Mutating a nanobody against a bacterial antitoxin domain

The surface covered by the nanobody was made of two stretches of the target, a bacterial antitoxin Xre/MbcA/ParS-like toxin-binding domain-containing protein. One ran from the end of a helix through a short loop into the next helix, and the other was the helical C-terminal end of the chain. Together they presented aliphatic and aromatic side chains mixed with serine, glutamine and accessible backbone.

Target sequence: MSKDKHPTLQFEKEAHVATSAFFNIVNAWNVKLEDQLILLGLHSTSVIDNMKAGKVTNLSDDTLNRISYIIRIYKALGILFSVKDQAHAWPRKPNAHFNNESALKYMLKGNVTHLSDVCRYLNSQYF

Starting nanobody (VHH) sequence: QVQLVESGGGLVQPGGSLRLSCAASRSSLGIVRMGWYRQAPGKERESVASHARGPLISYADSVKGRFTISRDNAKNTVYLQMNSLKPEDTAVYYCTTKELYEEEDSWGQGTQVTVSS

The two are predicted to dock like this:
Amino acid sequence: MSKDKHPTLQFEKEAHVATSAFFNIVNAWNVKLEDQLILLGLHSTSVIDNMKAGKVTNLSDDTLNRISYIIRIYKALGILFSVKDQAHAWPRKPNAHFNNESALKYMLKGNVTHLSDVCRYLNSQYF
Amino acid sequence: QVQLVESGGGLVQPGGSLRLSCAASRSSLGIVRMGWYRQAPGKERESVASHARGPLISYADSVKGRFTISRDNAKNTVYLQMNSLKPEDTAVYYCTTKELYEEEDSWGQGTQVTVSS
Repeated sequence: MSKDKHPTLQFEKEAHVATSAFFNIVNAWNVKLEDQLILLGLHSTSVIDNMKAGKVTNLSDDTLNRISYIIRIYKALGILFSVKDQAHAWPRKPNAHFNNESALKYMLKGNVTHLSDVCRYLNSQYF
Repeated sequence: QVQLVESGGGLVQPGGSLRLSCAASRSSLGIVRMGWYRQAPGKERESVASHARGPLISYADSVKGRFTISRDNAKNTVYLQMNSLKPEDTAVYYCTTKELYEEEDSWGQGTQVTVSS
């Protein structure tokens, strides 16, 4: 059964939405370009330029997974904080859970597990 | 929607203290954030303080260091200790809650706090 056109089109639509959301989020967090590379697991700004130009078909599974964690972190902050500016400021604030470093500094250690750790920390605040 | 019952408002002199409390009508399962907004005459409603079910807390800059929010999950209750009160703190204070899967916050009826010499 050939379904390749539909899964491919759906993948591209989702990748476009996800990458657009990522850039809106890192803009809201004031993350500079070199740190955006670290969050994405990338070494070259040319990939970021391609993403901004809508060229998203060559993104690795690792980069897409990282974007997913960033989106989930952003959404969790919007639930946990009633004030948008405080939600946007939170990633730079020192936090005892991260040894008095900010969550952003923790995420910038560069492994995808650092992103998932922040996501898990925020989700634990629901309970 | 969760029903909220506020208490503790009143009239107090500048420099005084009040403690607001707000109880939710049912178990706090699914209530991920409780907090306080206030609305002074002629002004828009503003967030004062909020407390996630876990330890995340936030305060408006204008009350930081003077107000303390606390939450008792077993009692489904949030408290606001207001110290060093100023006339600028005069407002109706509203308890609010956020349920994880609800689009809108739930709101109490409000309690008046008046700080006047």

Residues are numbered sequentially along each chain, without an antibody numbering scheme. All structures and effects here came from computed predictions of the interface, and none was confirmed by experiment.

In the starting model, the binder's CDR1 placed V32 against target I79 and Y126, while R33 hydrogen bonded to the backbone of target I79 and lay against F81 and S82. CDR2 residues 53 to 56 gathered around target Q125, and binder S58 and Y59 reached target Q86. Framework residues Y37 and S47 met target S82, and L100 of CDR3 rested on target I79 and Y126. Each variant was made from the baseline, the best design up to that point, and compared with it.

The variant R53I, in CDR2, was predicted to bind worse than the starting design. The arginine had lain against target Y126 and F127, with its backbone hydrogen bonded to that of Q125. With isoleucine the complex could not be placed reliably, so its contacts were unknown. A short, branched side chain may be a poor substitute for one that can stretch along aromatic rings.

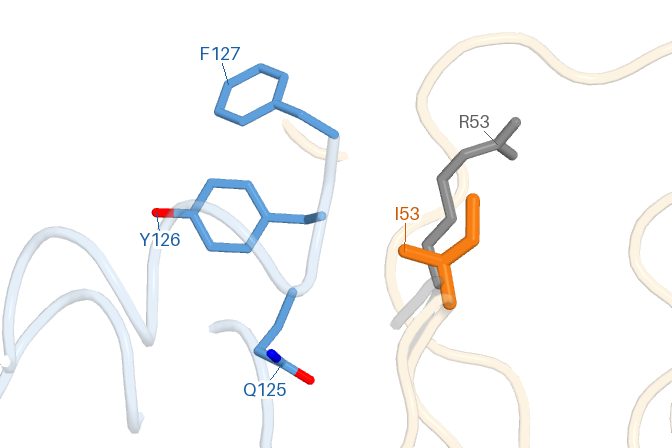
R53I beside target Q125, Y126 and F127, with the old side chain in gray, the new one in orange and the target's residues in blue. Dashes in these pictures mark polar contacts in a single prediction; only those that persist from model to model count as bonds in the text.

L29S, in CDR1, was predicted to stabilize the complex. Neither the leucine nor the serine held a consistent contact with the target, so the contacts did not explain the gain. An indirect effect on the shape of the loop that carries binder V32 and R33 was one possibility. L29S was carried forward in the baseline.

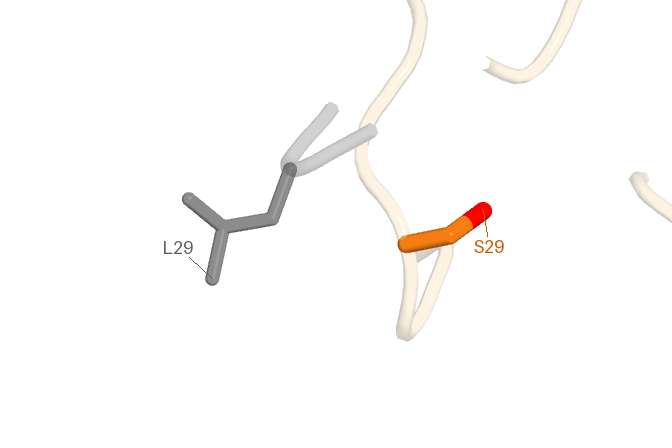
L29S, with the old binder laid onto the new pose and no target residue near enough to draw.

R33D, also in CDR1, was predicted to destabilize the complex severely. Arginine had hydrogen bonded to the backbone of target I79 while lying against F81 and S82, and the aspartate variant gave no trustworthy arrangement of the two chains. Target I79 sits at the end of a helix, where backbone carbonyls tend to welcome a positive hydrogen bond donor. Aspartate is short, negative and unable to donate, which plausibly made it a mismatch.

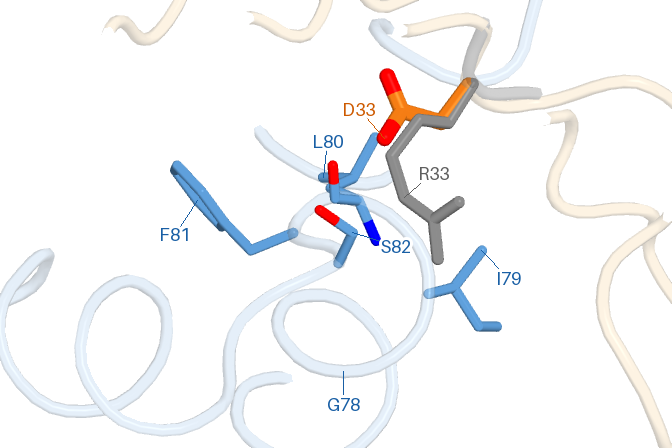
R33D laid onto the earlier design's pose, near target G78, I79, L80, F81 and S82.

The variant R33K was far inferior by the score. Lysine kept the positive charge, yet the model no longer settled on a binding mode. Charge alone was evidently insufficient. The grip on target I79, F81 and S82 probably depended on arginine's reach and its flat guanidinium group, which can donate several hydrogen bonds at once.

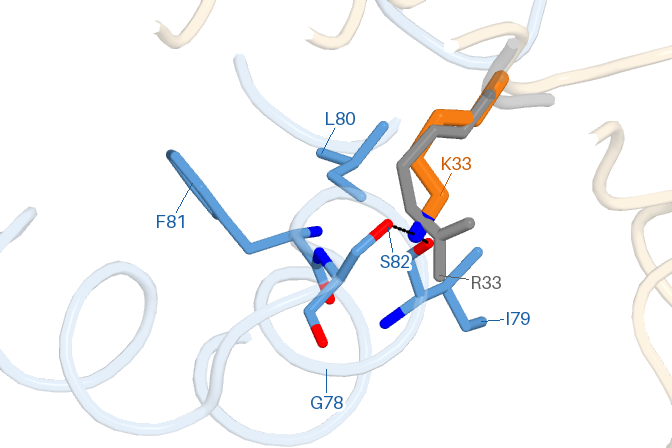
R33K with target residues G78 through S82.

Combining R33K with L100A in CDR3 gave a variant predicted to bind much worse. Besides replacing the arginine, it cut back the leucine that had covered target I79 and Y126, and no dependable model of the complex emerged. Since R33K had caused a large drop by itself, the effect of the alanine could not be separated out.

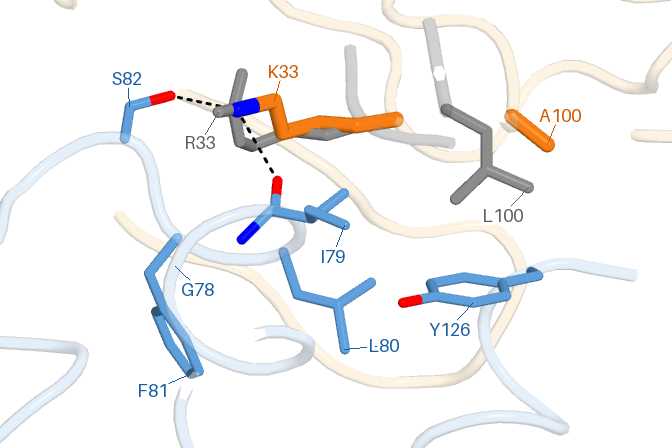
R33K and L100A with target G78 through S82 and Y126.

R53K was inferior to the baseline by the score. The lysine still lay against target Y126 and F127, but the backbone hydrogen bond between binder position 53 and target Q125 was gone. Because that bond did not involve the side chain, its loss suggested a small shift of CDR2. Taken with R53I, the result implied that arginine's broad, planar tip suited this aromatic end of the target better than either a branched hydrocarbon or a simple amine.

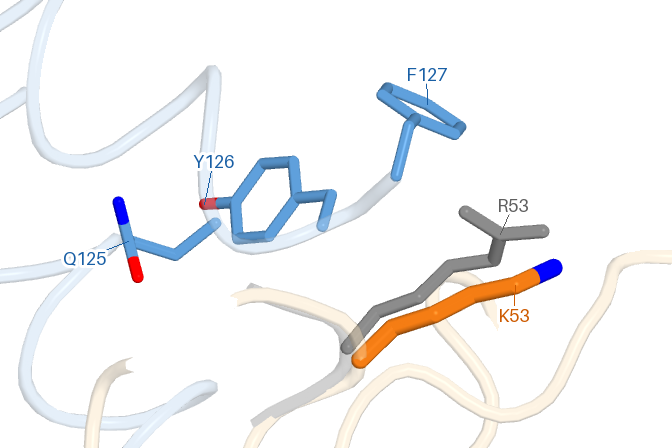
R53K next to target Q125, Y126 and F127.

The pair R33G and G54Q was predicted to destabilize the complex greatly. The first mutation removed the side chain that bonded to target I79. The second added a side chain to a CDR2 glycine whose backbone had hydrogen bonded to that of target Q125. The resulting model was too uncertain to read. Losing the arginine could have accounted for the whole drop, so little was learned about position 54.

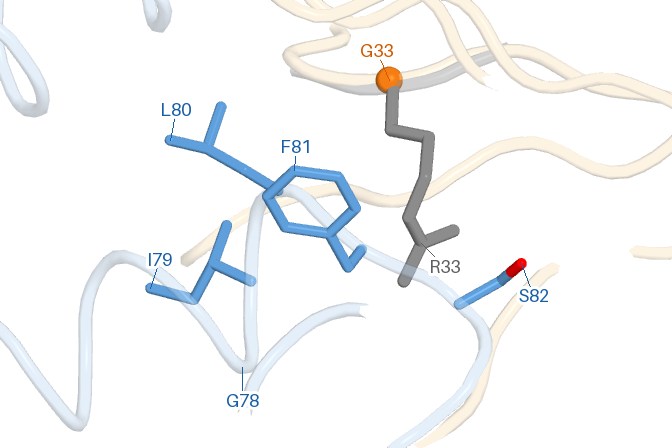
R33G laid onto the earlier design's pose, beside target G78 through S82.

P55W, in CDR2, left the score about level with the baseline. Proline had touched target Q125. Tryptophan kept that contact, extended to Y121 and made a backbone hydrogen bond to Q125, but elsewhere binder Y37 lost its hydrogen bond to target S82. The gains and the loss may have offset each other. The position had room for a large ring without any net benefit, and the proline was retained.

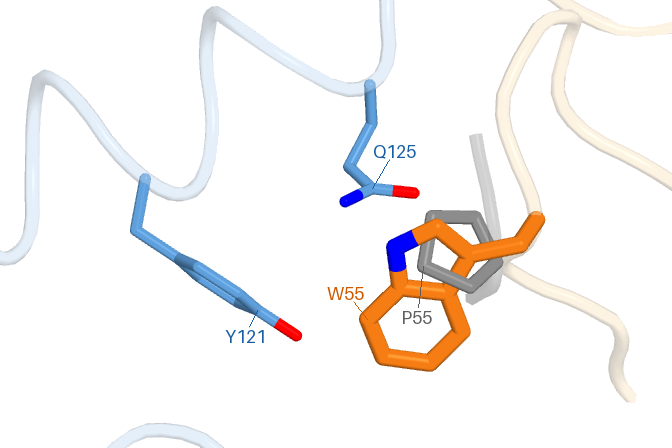
P55W alongside target Y121 and Q125.

V32M together with G54S was predicted to bind worse. Valine had fitted against target I79 and Y126, and the glycine had paired its backbone with target Q125. The double variant was not docked with any certainty. A longer methionine might have crowded the hydrophobic contact, or serine might have restricted a turn that relied on glycine's flexibility, but neither mutation was tried alone.

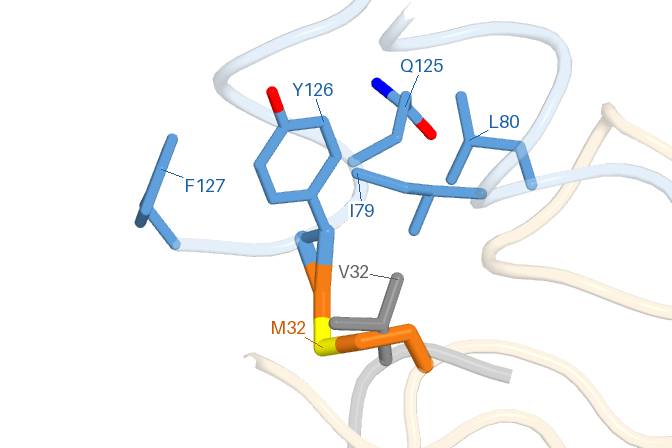
V32M with target I79, L80, Q125, Y126 and F127.

R33P was predicted to bind far worse than the baseline, and the placement of the nanobody was again unreliable. Proline has no donor to offer the backbone of target I79 and little reach toward F81 and S82. It also constrains the binder's own backbone, although the similar drop with flexible lysine suggested that the missing arginine was explanation enough.

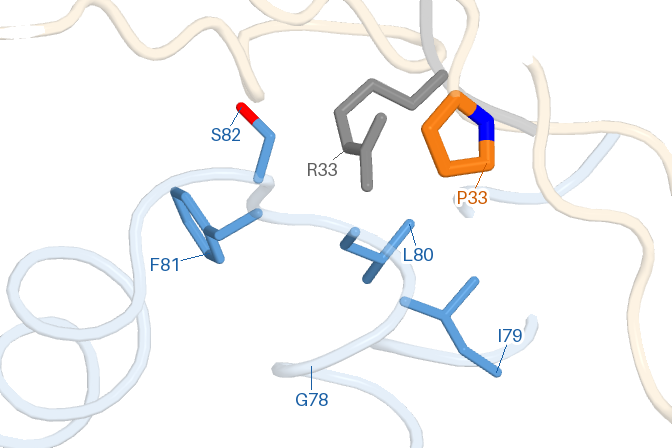
R33P facing target G78 through S82.

The CDR2 mutation L56V was predicted to destabilize the complex. In the baseline, leucine touched target L80 and Q125 and made a backbone hydrogen bond to Q125. Valine touched F81 and Q125, losing both L80 and the hydrogen bond. Meanwhile, the hydrogen bond to target S82 passed from binder Y37 to S47. The smaller side chain seemed to fill this hydrophobic part of the target less completely.

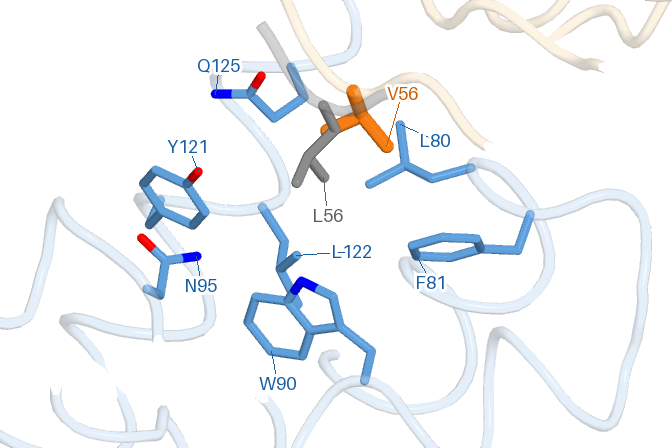
L56V among target L80, F81, W90, N95, Y121, L122 and Q125.

With R33W, the design was greatly inferior by the score. Tryptophan is large and flat and has a hydrogen bond donor, but it yielded no credible complex in which to look for the old contacts with target I79, F81 and S82. Bulk had served no better than charge, which pointed to a need for arginine's particular combination of length, flexibility and donors.

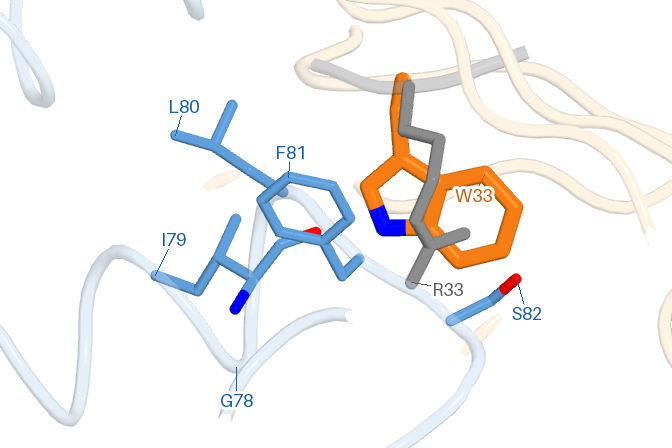
R33W against target G78 through S82.

L56F was predicted to bind better. Where leucine had reached target L80 and Q125, phenylalanine also met F81, W90, Y121 and L122, occupying a largely hydrophobic pocket formed by both stretches of the target. Binder V32 and L100 gained contact with target F127, and binder A52 with target L80. There were losses too: the backbone hydrogen bonds from positions 53 and 56 to target Q125, the contact of R53 with target Y126, and the bond from Y37 to target S82. Burying a ring among aromatic and aliphatic side chains apparently outweighed them. The baseline now carried L29S and L56F.

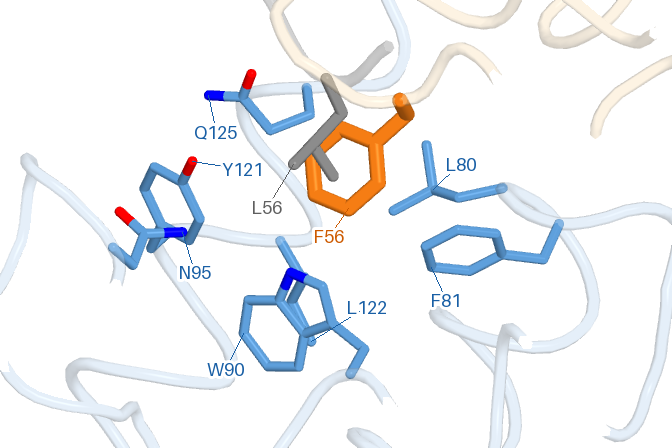
L56F with target L80, F81, W90, N95, Y121, L122 and Q125.

In CDR3, L100E was predicted to destabilize the complex. Leucine had covered target I79, Y126 and F127, whereas glutamate kept only Y126, and binder V32 also lost touch with F127. A carboxylate is costly to strip of water and had no positive partner among these residues, so the patch appeared to prefer a hydrophobic side chain.

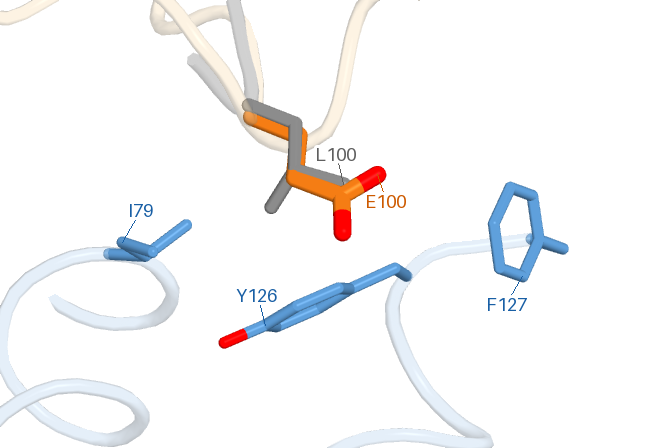
L100E near target I79, Y126 and F127.

R33P paired with Y59M in CDR2 was far inferior by the score, and the model left the binding mode unresolved. Tyrosine 59 had bonded to target Q86 through its backbone, which methionine could in principle also do. R33P had already been very damaging alone, so Y59M could not be judged. The phenylalanine now at position 56 did not make up for these changes.

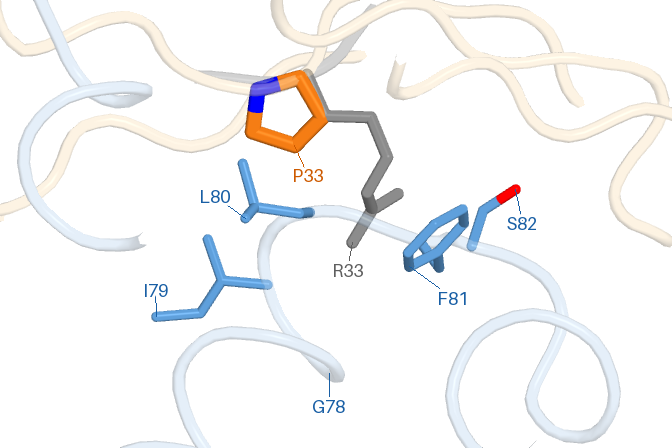
R33P beside target G78, I79, L80, F81 and S82.

F56G was predicted to bind worse. Without a side chain, position 56 had no lasting contact with the pocket that the ring had filled. CDR2 rearranged, with binder P55 moving against target L80 and F81, G54 forming a backbone hydrogen bond with target Q125, and A52 leaving target L80. These new contacts seemed only a partial substitute for the buried ring.

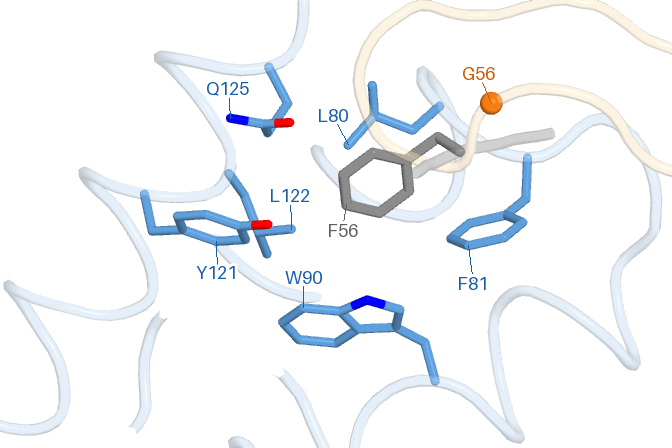
F56G amid target L80, F81, W90, Y121, L122 and Q125.

F56I was inferior to the baseline by the score. Isoleucine kept target L80 and F81 but no longer reached W90, Y121, L122 or Q125. The contacts of binder V32 and L100 with target F127 and of A52 with L80 also disappeared, although R53 regained target Y126 and S58 met F81. Since glycine, valine, isoleucine and leucine all fell short of phenylalanine, the pocket appeared to reward size and aromatic shape beyond hydrophobicity alone.

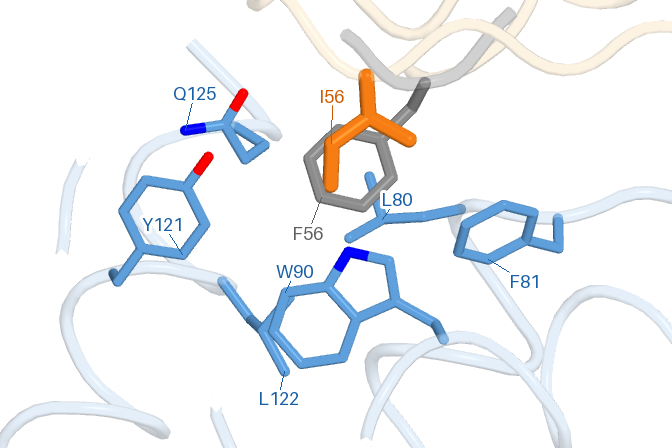
F56I shown with target L80, F81, W90, Y121, L122 and Q125.

S28T in CDR1 combined with A52S in CDR2 was predicted to stabilize the complex. Position 28 had no regular contact with the target before or after. At position 52, serine kept alanine's contact with target L80 and added a hydrogen bond to its backbone. Binder S47 and S50 came to rest against target S82, with S50 bonding to its backbone, while S58 lost its hydrogen bond to target Q86. The new hydroxyl offered the more direct explanation, but the mutations were not tested separately and neither could be given the credit. Both were carried forward.

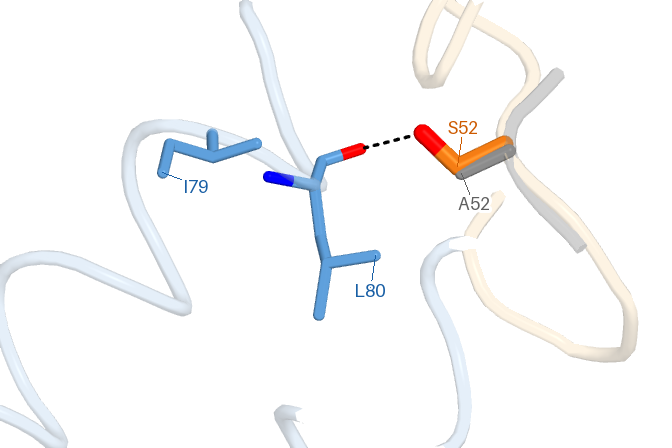
A52S next to target I79 and L80.

That variant was the best design overall. It differed from the start by S28T, L29S, A52S and L56F, was predicted to bind far better, and had a confidently modelled interface.

Final nanobody sequence: QVQLVESGGGLVQPGGSLRLSCAASRSTSGIVRMGWYRQAPGKERESVASHSRGPFISYADSVKGRFTISRDNAKNTVYLQMNSLKPEDTAVYYCTTKELYEEEDSWGQGTQVTVSS

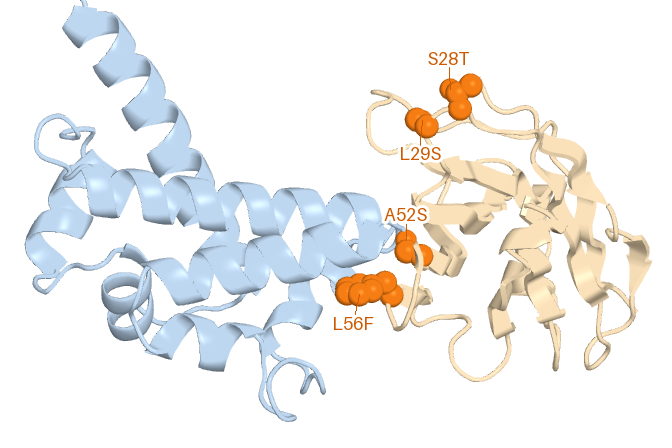
The whole final complex, with the target in pale blue, the binder in pale orange and the side chains that differ from the start as orange spheres.

Against this target, the predictions favored above all an arginine at binder position 33, which in the final model bonded to the backbone of target G78 and I79 and lay against F81 and S82. They also favored phenylalanine at 56, filling the pocket of target L80, F81, W90, Y121, L122 and Q125. Arginine was preferred at 53, beside target F127, and leucine at 100, which together with V32 covered the hydrophobic patch of target I79, Y126 and F127. Serines at 47, 50, 52 and 58 supplied hydrogen bonds along target L80 to V83, though their individual worth was not isolated. Serine at 29 helped without touching the target, and position 55 tolerated tryptophan. Binder D61 lay near the like-charged target D85, a possible repulsion that went untested. The changes the predictions argued against were replacing R33, exchanging R53 for lysine or isoleucine, putting a small or branched residue at 56, and placing a negative charge at 100.